User: The target is a HicB family protein from Eubacteriales.

Target sequence: MKNNYTYPAKIKRTVEEIVLEFVDFPNVIAIANSEEGLIEIAQEALALSILDCMDQGKEPPSASVVEEGAVYVHVWLPYYKNMAKEVYVKKTVTIPQWLDILAKENNVNFSACLVKGIKEELGI

Starting minibinder sequence: NPYMVGGKPVPLSEEDKQEVIRRIRELVPKEEFEQMSFREKMKVQREIERIVREVREESLRRAAQ

Backbone model:
Amino acid sequence: MKNNYTYPAKIKRTVEEIVLEFVDFPNVIAIANSEEGLIEIAQEALALSILDCMDQGKEPPSASVVEEGAVYVHVWLPYYKNMAKEVYVKKTVTIPQWLDILAKENNVNFSACLVKGIKEELGI
Amino acid sequence: NPYMVGGKPVPLSEEDKQEVIRRIRELVPKEEFEQMSFREKMKVQREIERIVREVREESLRRAAQ
Repeated sequence: MKNNYTYPAKIKRTVEEIVLEFVDFPNVIAIANSEEGLIEIAQEALALSILDCMDQGKEPPSASVVEEGAVYVHVWLPYYKNMAKEVYVKKTVTIPQWLDILAKENNVNFSACLVKGIKEELGI
Repeated sequence: NPYMVGGKPVPLSEEDKQEVIRRIRELVPKEEFEQMSFREKMKVQREIERIVREVREESLRRAAQ
């Protein structure tokens, strides 16, 4: 099972929008107002299509080689697999009492903070 | 396979791109889509891909007339 996928895409700009089309996934497109928003949308759409292939017991297509005019969209698939599942487990942890008091006084969500902290430690 | 040339898919025409955009915006408004989580987007992704496929098929049928 591969974790990293990279596929070529072509971008076309209109007056109002930017459209990205994947060469190897002809029905997968991304539409956005800016290039920054476009890549994230393209990554999500690509990840979803790869996951759908796997759910059907199929391998994703081999990446094409495009000599000119392509951008390459990269996806780290485990990130998207986890977001698709969102299965939670219980963890028993301890923290300093002074921190617990401050967190409660400020209505801190302990689970959200723990998830954020773990993601930062893993670089995801 | 009419949307494959040399084993590679043929890009959408400009007219087909505009039709795809129109149908996607009827399915889900742009502002709503941008606020969706990944899980919410999973629910609509198959419909978006179906729209693209349908527009391609309609385009091919028109060209065959």

All structures and effects of sequence changes here are inferred from computational predictions, not measured.

The first trial makes Q35R in the binder's helix 2 and R46G in helix 3. Gln35 has no stable contact with the target, while Arg46 forms a salt bridge with target Asp52. What's the verdict?

Expert: Favourable: predicted binding improves, and both substitutions are carried forward. Neither new residue holds on to the target, but binder Phe38 gains contact with target Ala47 and Leu51. Better seating of that ring may outweigh the salt bridges lost at binder positions 46 and 17, though neither substitution can be credited alone.

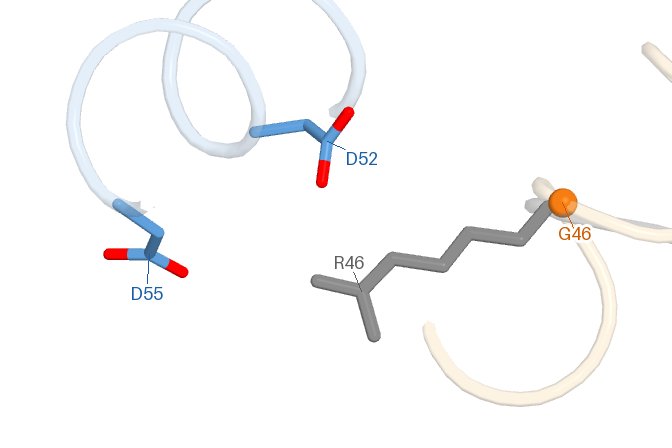
R46G near target Asp52 and Asp55, with the old side chain gray, the new residue orange and target residues blue. Here and below, any dashes link polar atoms that lie close in one sampled model; the text counts only contacts that most of the models share.

User: Binder Arg25, in helix 1, pairs with target Glu17. Arg39, in helix 3, lies against target Ala84, Lys85 and Glu86, hydrogen-bonding to the Ala84 backbone. Do R25Q and R39K weaken or strengthen binding?

Expert: They weaken it greatly in the prediction. Gln25 loses the salt bridge, and Lys39 only grazes the target. The missing charge at 25 or lysine's shorter reach at 39 could be responsible.

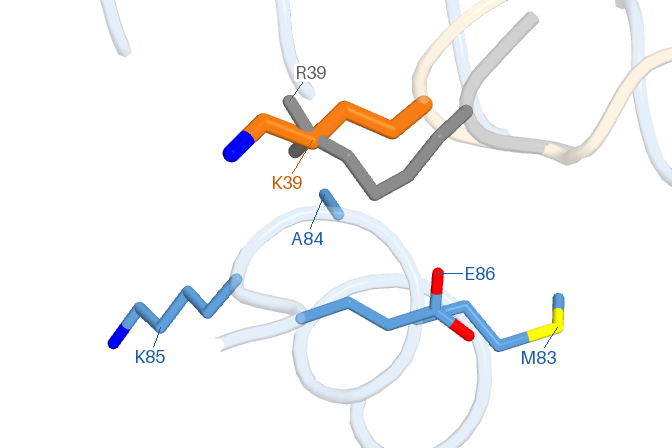
R39K beside target Met83, Ala84, Lys85 and Glu86.

User: Binder Lys17, in helix 1, rests on target Lys12 and Val19. Would K17Y help or hurt, together with R39E at the arginine beside target Glu86?

Expert: Hurt, the model suggests. Tyr17 keeps those contacts and hydrogen-bonds to target Glu21, but binder Leu12 loses its hold on that residue. Glu39 gives up the backbone bond and brings a negative charge near target Glu86, which probably repels it.

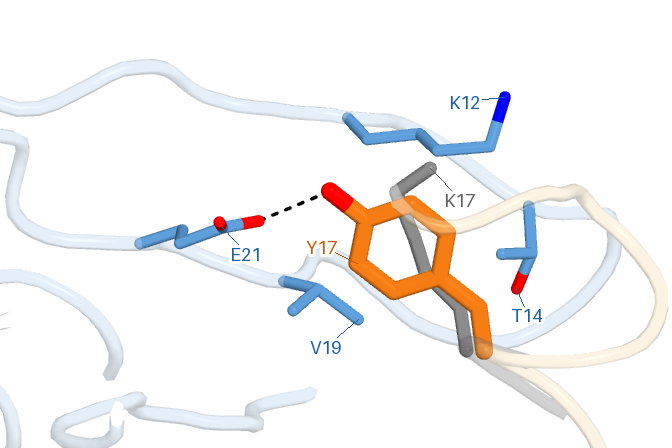
K17Y among target Lys12, Thr14, Val19 and Glu21.

User: In helix 3, R39A removes the side chain bonded to target Ala84, and Q45P replaces one touching target Leu48. Statement: they would impair recognition. True?

Expert: True, predicted recognition is severely impaired, and the binder cannot be placed reliably. Proline likely disrupts the helix, possibly compounding the loss of the arginine's contacts.

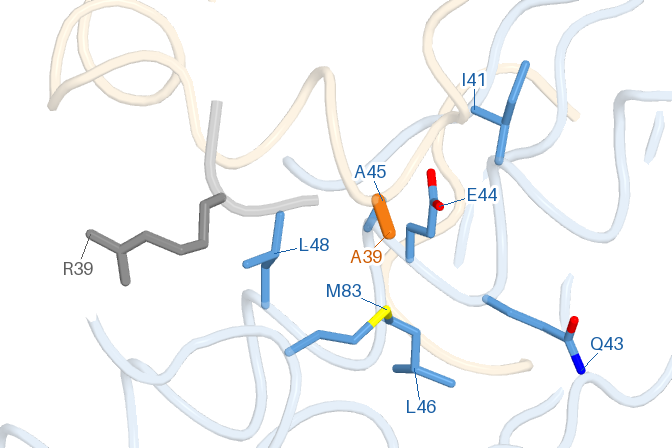
R39A overlaid on the earlier design's pose, with target residues including Glu44, Leu48 and Met83.

User: Binder loop residue Pro9 touches target Val23 and Pro26, and Glu49 in helix 3 touches target Asn27 and Val28. Is P9Q with E49R an upgrade?

Expert: No, a large predicted downgrade. Gln9 bonds to the backbone of target Asn27, and Arg49 pairs with target Asp52. However, binder Phe38 loses target Ala47 and Leu51, and binder Arg56 loses its bond to target Pro26. The new polar contacts may come at the expense of the overall fit.

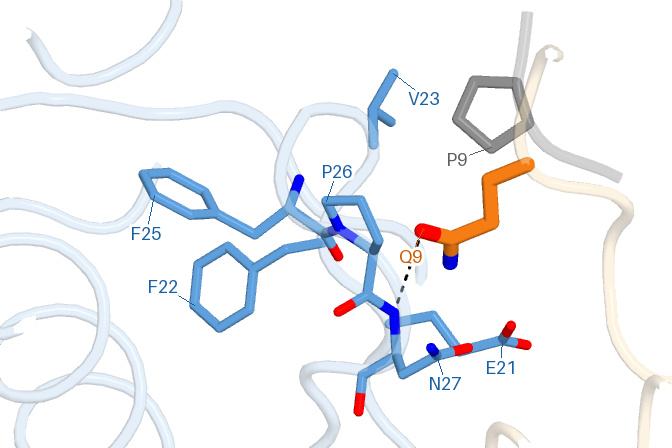
P9Q with target residues including Val23, Pro26 and Asn27.

User: Binder Glu34, in helix 2, brushes target Asn33, while Lys41, in helix 3, forms a salt bridge with target Glu44. What's the verdict on E34H and K41R?

Expert: Unfavourable, with much weaker predicted binding. Arg41 keeps the bridge, and His34 hydrogen-bonds to target Asn33 in place of binder Lys30. Helix 1 loses contact with target Lys12 and Ile31, but these shifts don't clearly explain so large a drop.

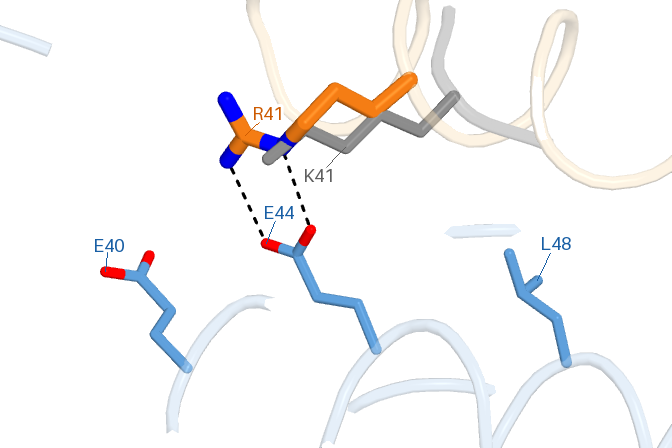
K41R near target Glu40, Glu44 and Leu48.

User: Binder Pro11, in the loop, grazes target Glu21, and Gln18, in helix 1, grazes target Thr14 and Val15. Do P11K and Q18T weaken or strengthen binding?

Expert: Neither; predicted binding is steady, and they aren't kept. Thr18 makes no lasting contact, and Lys11 approaches the like-charged target Lys10. Target Glu21 loses binder Leu12 but gains a salbridge partner in binder Lys17, so gains and losses may cancel.

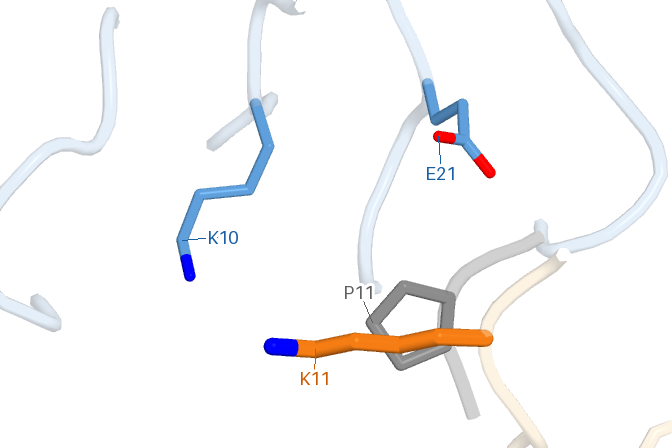
P11K beside target Lys10 and Glu21.

User: Binder Arg56, in helix 3, pairs with target Glu21 and bonds to the backbone of target Pro26. Would R56Y help or hurt, along with E34Q at the light contact with target Asn33?

Expert: Hurt, and badly, by the prediction. No dependable bound arrangement emerges. Tyrosine cannot supply arginine's salt bridge, a plausible cause, although E34Q may contribute.

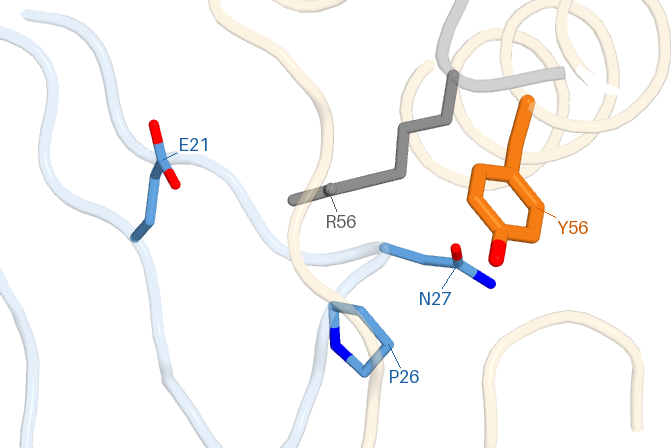
R56Y with target Glu21, Pro26 and Asn27.

User: E34S and K41Y replace the binder residues that brush target Asn33 and pair with target Glu44, respectively. Statement: this would impair recognition. True?

Expert: True, recognition is expected to suffer greatly, and the binder's placement becomes uncertain. Losing the positive charge facing target Glu44 may matter, but again the effect can't be separated from the change at binder position 34.

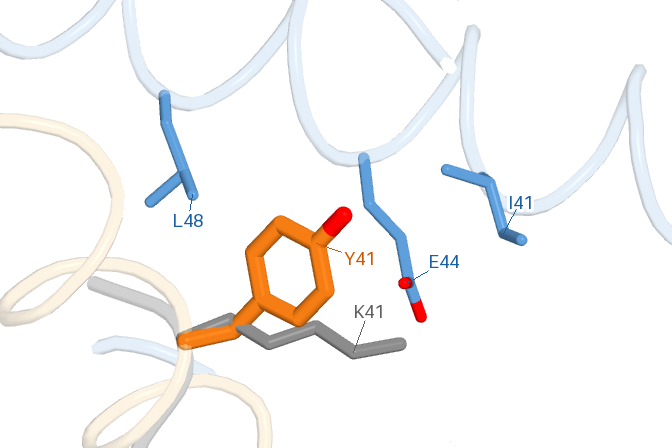
K41Y superimposed on the earlier design's pose, near target Ile41, Glu44 and Leu48.

User: Binder Gly6, in the loop, has no regular partner, and Arg53, in helix 3, only skims target Asn27. Is G6N with R53H an upgrade?

Expert: No, more of a sidegrade in the model, so neither is retained. Asn6 stays free and His53 still skims the same asparagine, suggesting that both positions are peripheral.

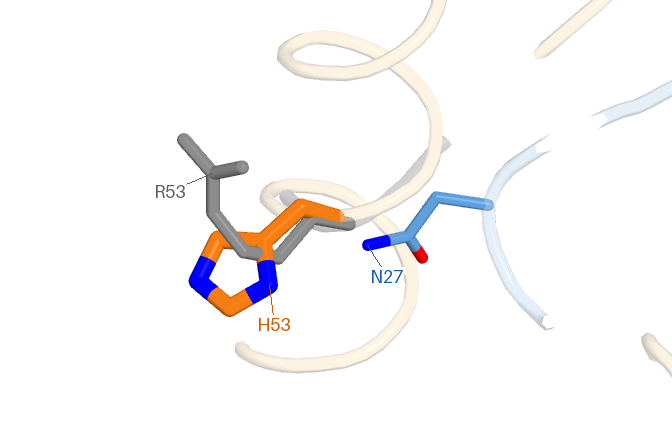
R53H next to target Asn27.

User: Binder Lys30, in helix 2, hydrogen-bonds to target Asn33, and Met42, in helix 3, lies against target Leu48 and Ala84. What's the verdict on K30R and M42R?

Expert: Favourable: computed binding improves, and both join the best design so far. Arg30 still touches target Asn33 but trades the hydrogen bond for a salt bridge with target Glu17. Arg42 keeps target Leu48 and pairs with target Asp55. Arginine seems to suit these sites because its long stem can pack while its tip reaches an acid, though either substitution could account for the gain.

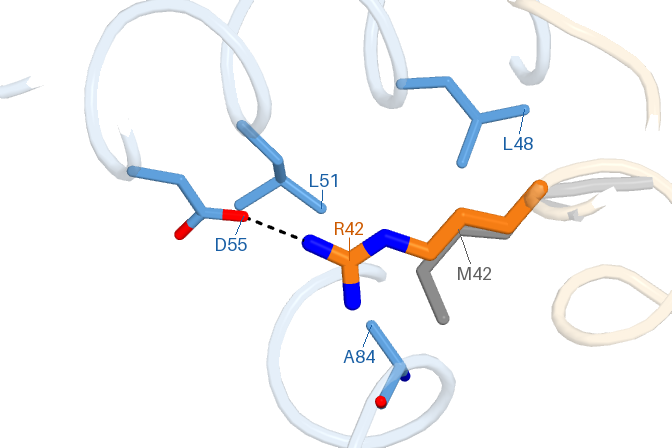
M42R among target Leu48, Leu51, Asp55 and Ala84.

User: Binder Phe38, in helix 3, nestles among target Glu44, Ala47, Leu48, Leu51, Tyr80, Met83 and Ala84. Binder Tyr3, in the loop, has no persistent contact. Do Y3L and F38E weaken or strengthen binding?

Expert: They sharply weaken predicted binding, leaving no trustworthy docking position. The likely cause is putting a carboxylate, which is costly to strip of water, into a mostly hydrophobic pocket.

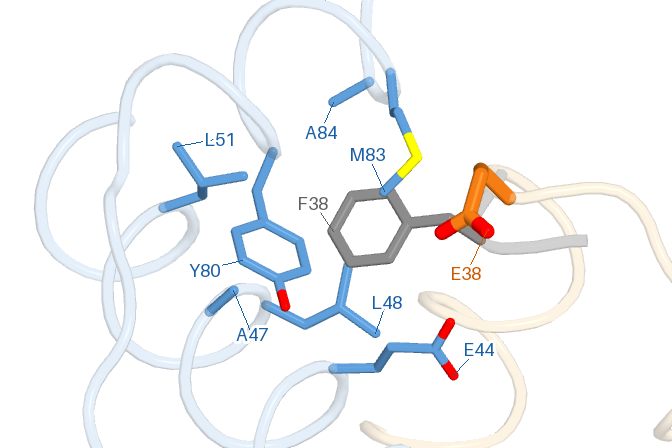
F38E overlaid on the earlier design's pose, amid target residues including Leu48, Leu51, Tyr80 and Met83.

User: Binder Lys17 now touches target Lys12, Thr14 and Val19. Would K17Y help or hurt, combined with F38D at the ring in that pocket?

Expert: Hurt, by a wide predicted margin, with the binder's position unresolved. Aspartate is charged and too short to replace the ring's packing. That probably dominates, though K17Y also appeared in an earlier setback.

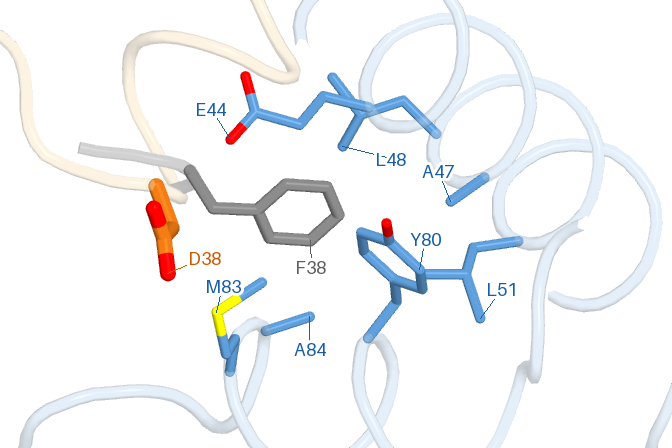
F38D mapped onto the earlier design's pose, with target residues including Glu44, Leu48 and Tyr80.

User: Binder loop residue Lys8 lightly touches target Val23, and Gly46 has no steady partner. Statement: K8R with G46R, which restores the original arginine, would impair recognition. True?

Expert: Not true; predicted recognition stays steady, and the pair isn't adopted. Arg8 just reaches target Val65, while binder Arg46 and Arg42 both pair with target Asp52. Those bridges apparently add little, and glycine at 46 doesn't look essential either.

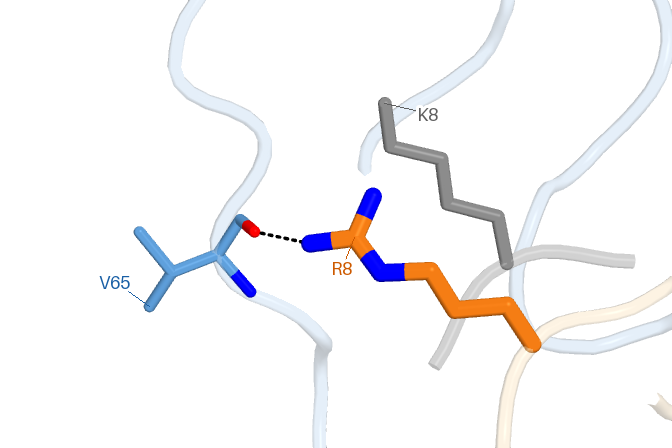
K8R near target Val65, with the old binder laid onto the new pose.

User: Q18R changes the binder residue grazing target Thr14 and Val15, and K41A removes the lysine paired with target Glu44. Is that an upgrade?

Expert: No, a steep downgrade in the prediction, without a reliable bound structure. Alanine cannot form the salt bridge. Since binder Glu34 is intact this time, the case for Lys41 grows, although Q18R could also do harm.

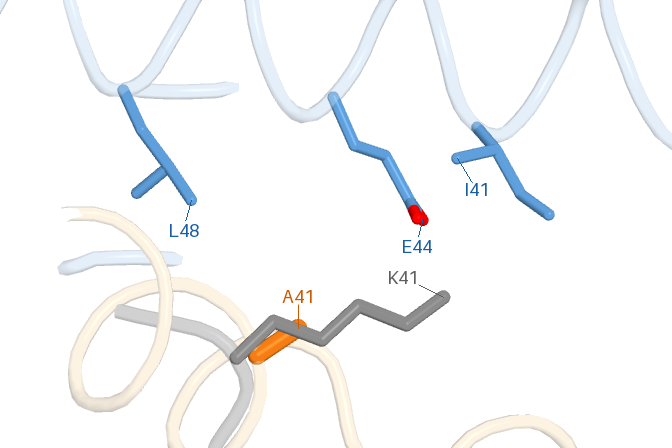
K41A placed on the earlier design's pose, beside target Ile41, Glu44 and Leu48.

User: In binder helix 1, Lys17 contacts target Lys12, Thr14 and Val19, and Arg25 pairs with target Glu17. What's the verdict on K17L and R25K?

Expert: Neutral. Modelled binding is about unchanged, so the best design so far stands. Leu17 still rests on target Lys12 and Val19, and Lys25 bridges to target Glu16 and Glu17. An aliphatic chain at 17 and a positive charge at 25 may be sufficient.

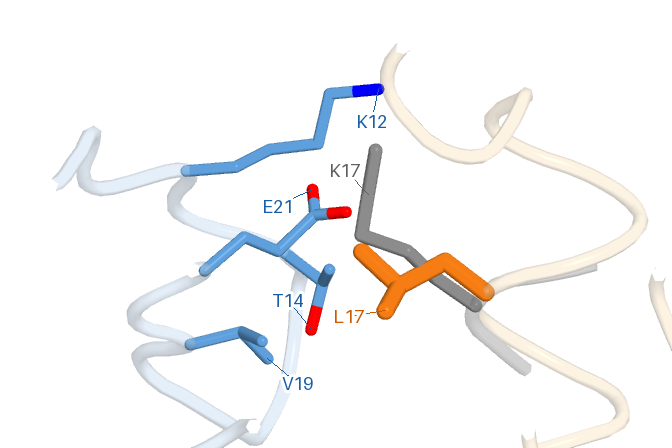
K17L among target Lys12, Thr14, Val19 and Glu21.

User: R25H replaces that same partner of target Glu17, and F38Q replaces the ring lying against target Leu48, Tyr80 and their neighbours. Do they weaken or strengthen binding?

Expert: They weaken it heavily, according to the model, which finds no convincing placement. Glutamine is neutral but polar, so the pocket may need hydrophobic bulk as well as an absence of charge. Histidine, being mostly uncharged, probably sacrifices the salt bridge too.

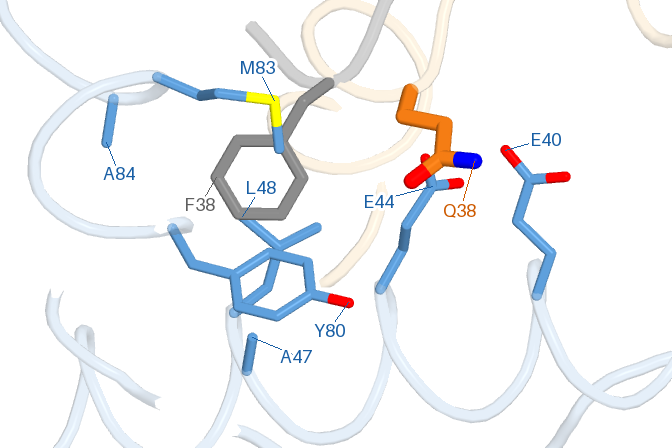
F38Q overlaid on the earlier design's pose, with target residues including Glu44, Leu48, Tyr80 and Met83.

User: Which design comes out best overall?

Expert: The one carrying K30R, Q35R, M42R and R46G, which is predicted to bind far better than the start, with a confidently modelled interface.

Final sequence: NPYMVGGKPVPLSEEDKQEVIRRIRELVPREEFERMSFREKRKVQGEIERIVREVREESLRRAAQ

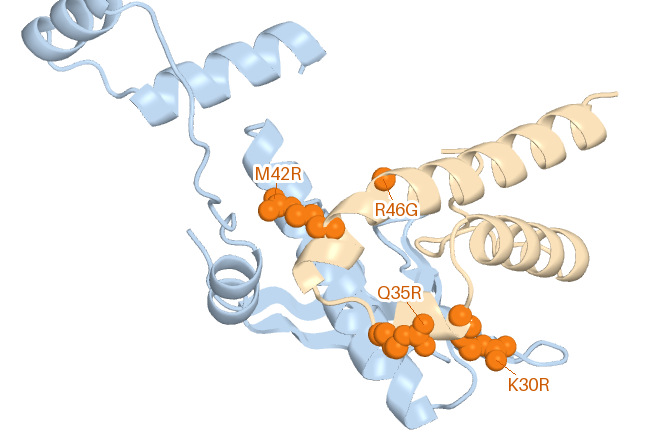
The whole final complex, with the target pale blue, the binder pale orange and side chains that differ from the start as orange spheres.

User: What does this target want from a binder?

Expert: The predictions favour an interface built around binder helix 3, with Phe38 filling the hydrophobic pocket lined by target Leu48, Leu51, Tyr80 and Met83. Along that helix they favour long, positive side chains: Lys41 facing target Glu44, Arg42 reaching target Asp55, Arg39 bonding to the target backbone around Met83 and Ala84, and Arg56 engaging target Glu21 and Pro26. From the other helices, Arg30 and either arginine or lysine at 25 complement target Glu17, while binder position 17 accepts lysine or leucine.

They disfavour acidic or polar residues at binder position 38, proline within helix 3, and replacing Arg39, Lys41 or Arg56. Even charge-preserving swaps at 39 and 41 occur in much poorer designs, as do P9Q with E49R and every change tried at Glu34. Extra salt bridges don't guarantee a predicted gain, especially when packing is lost elsewhere. Because the substitutions come in pairs, each preference at a single position remains an inference.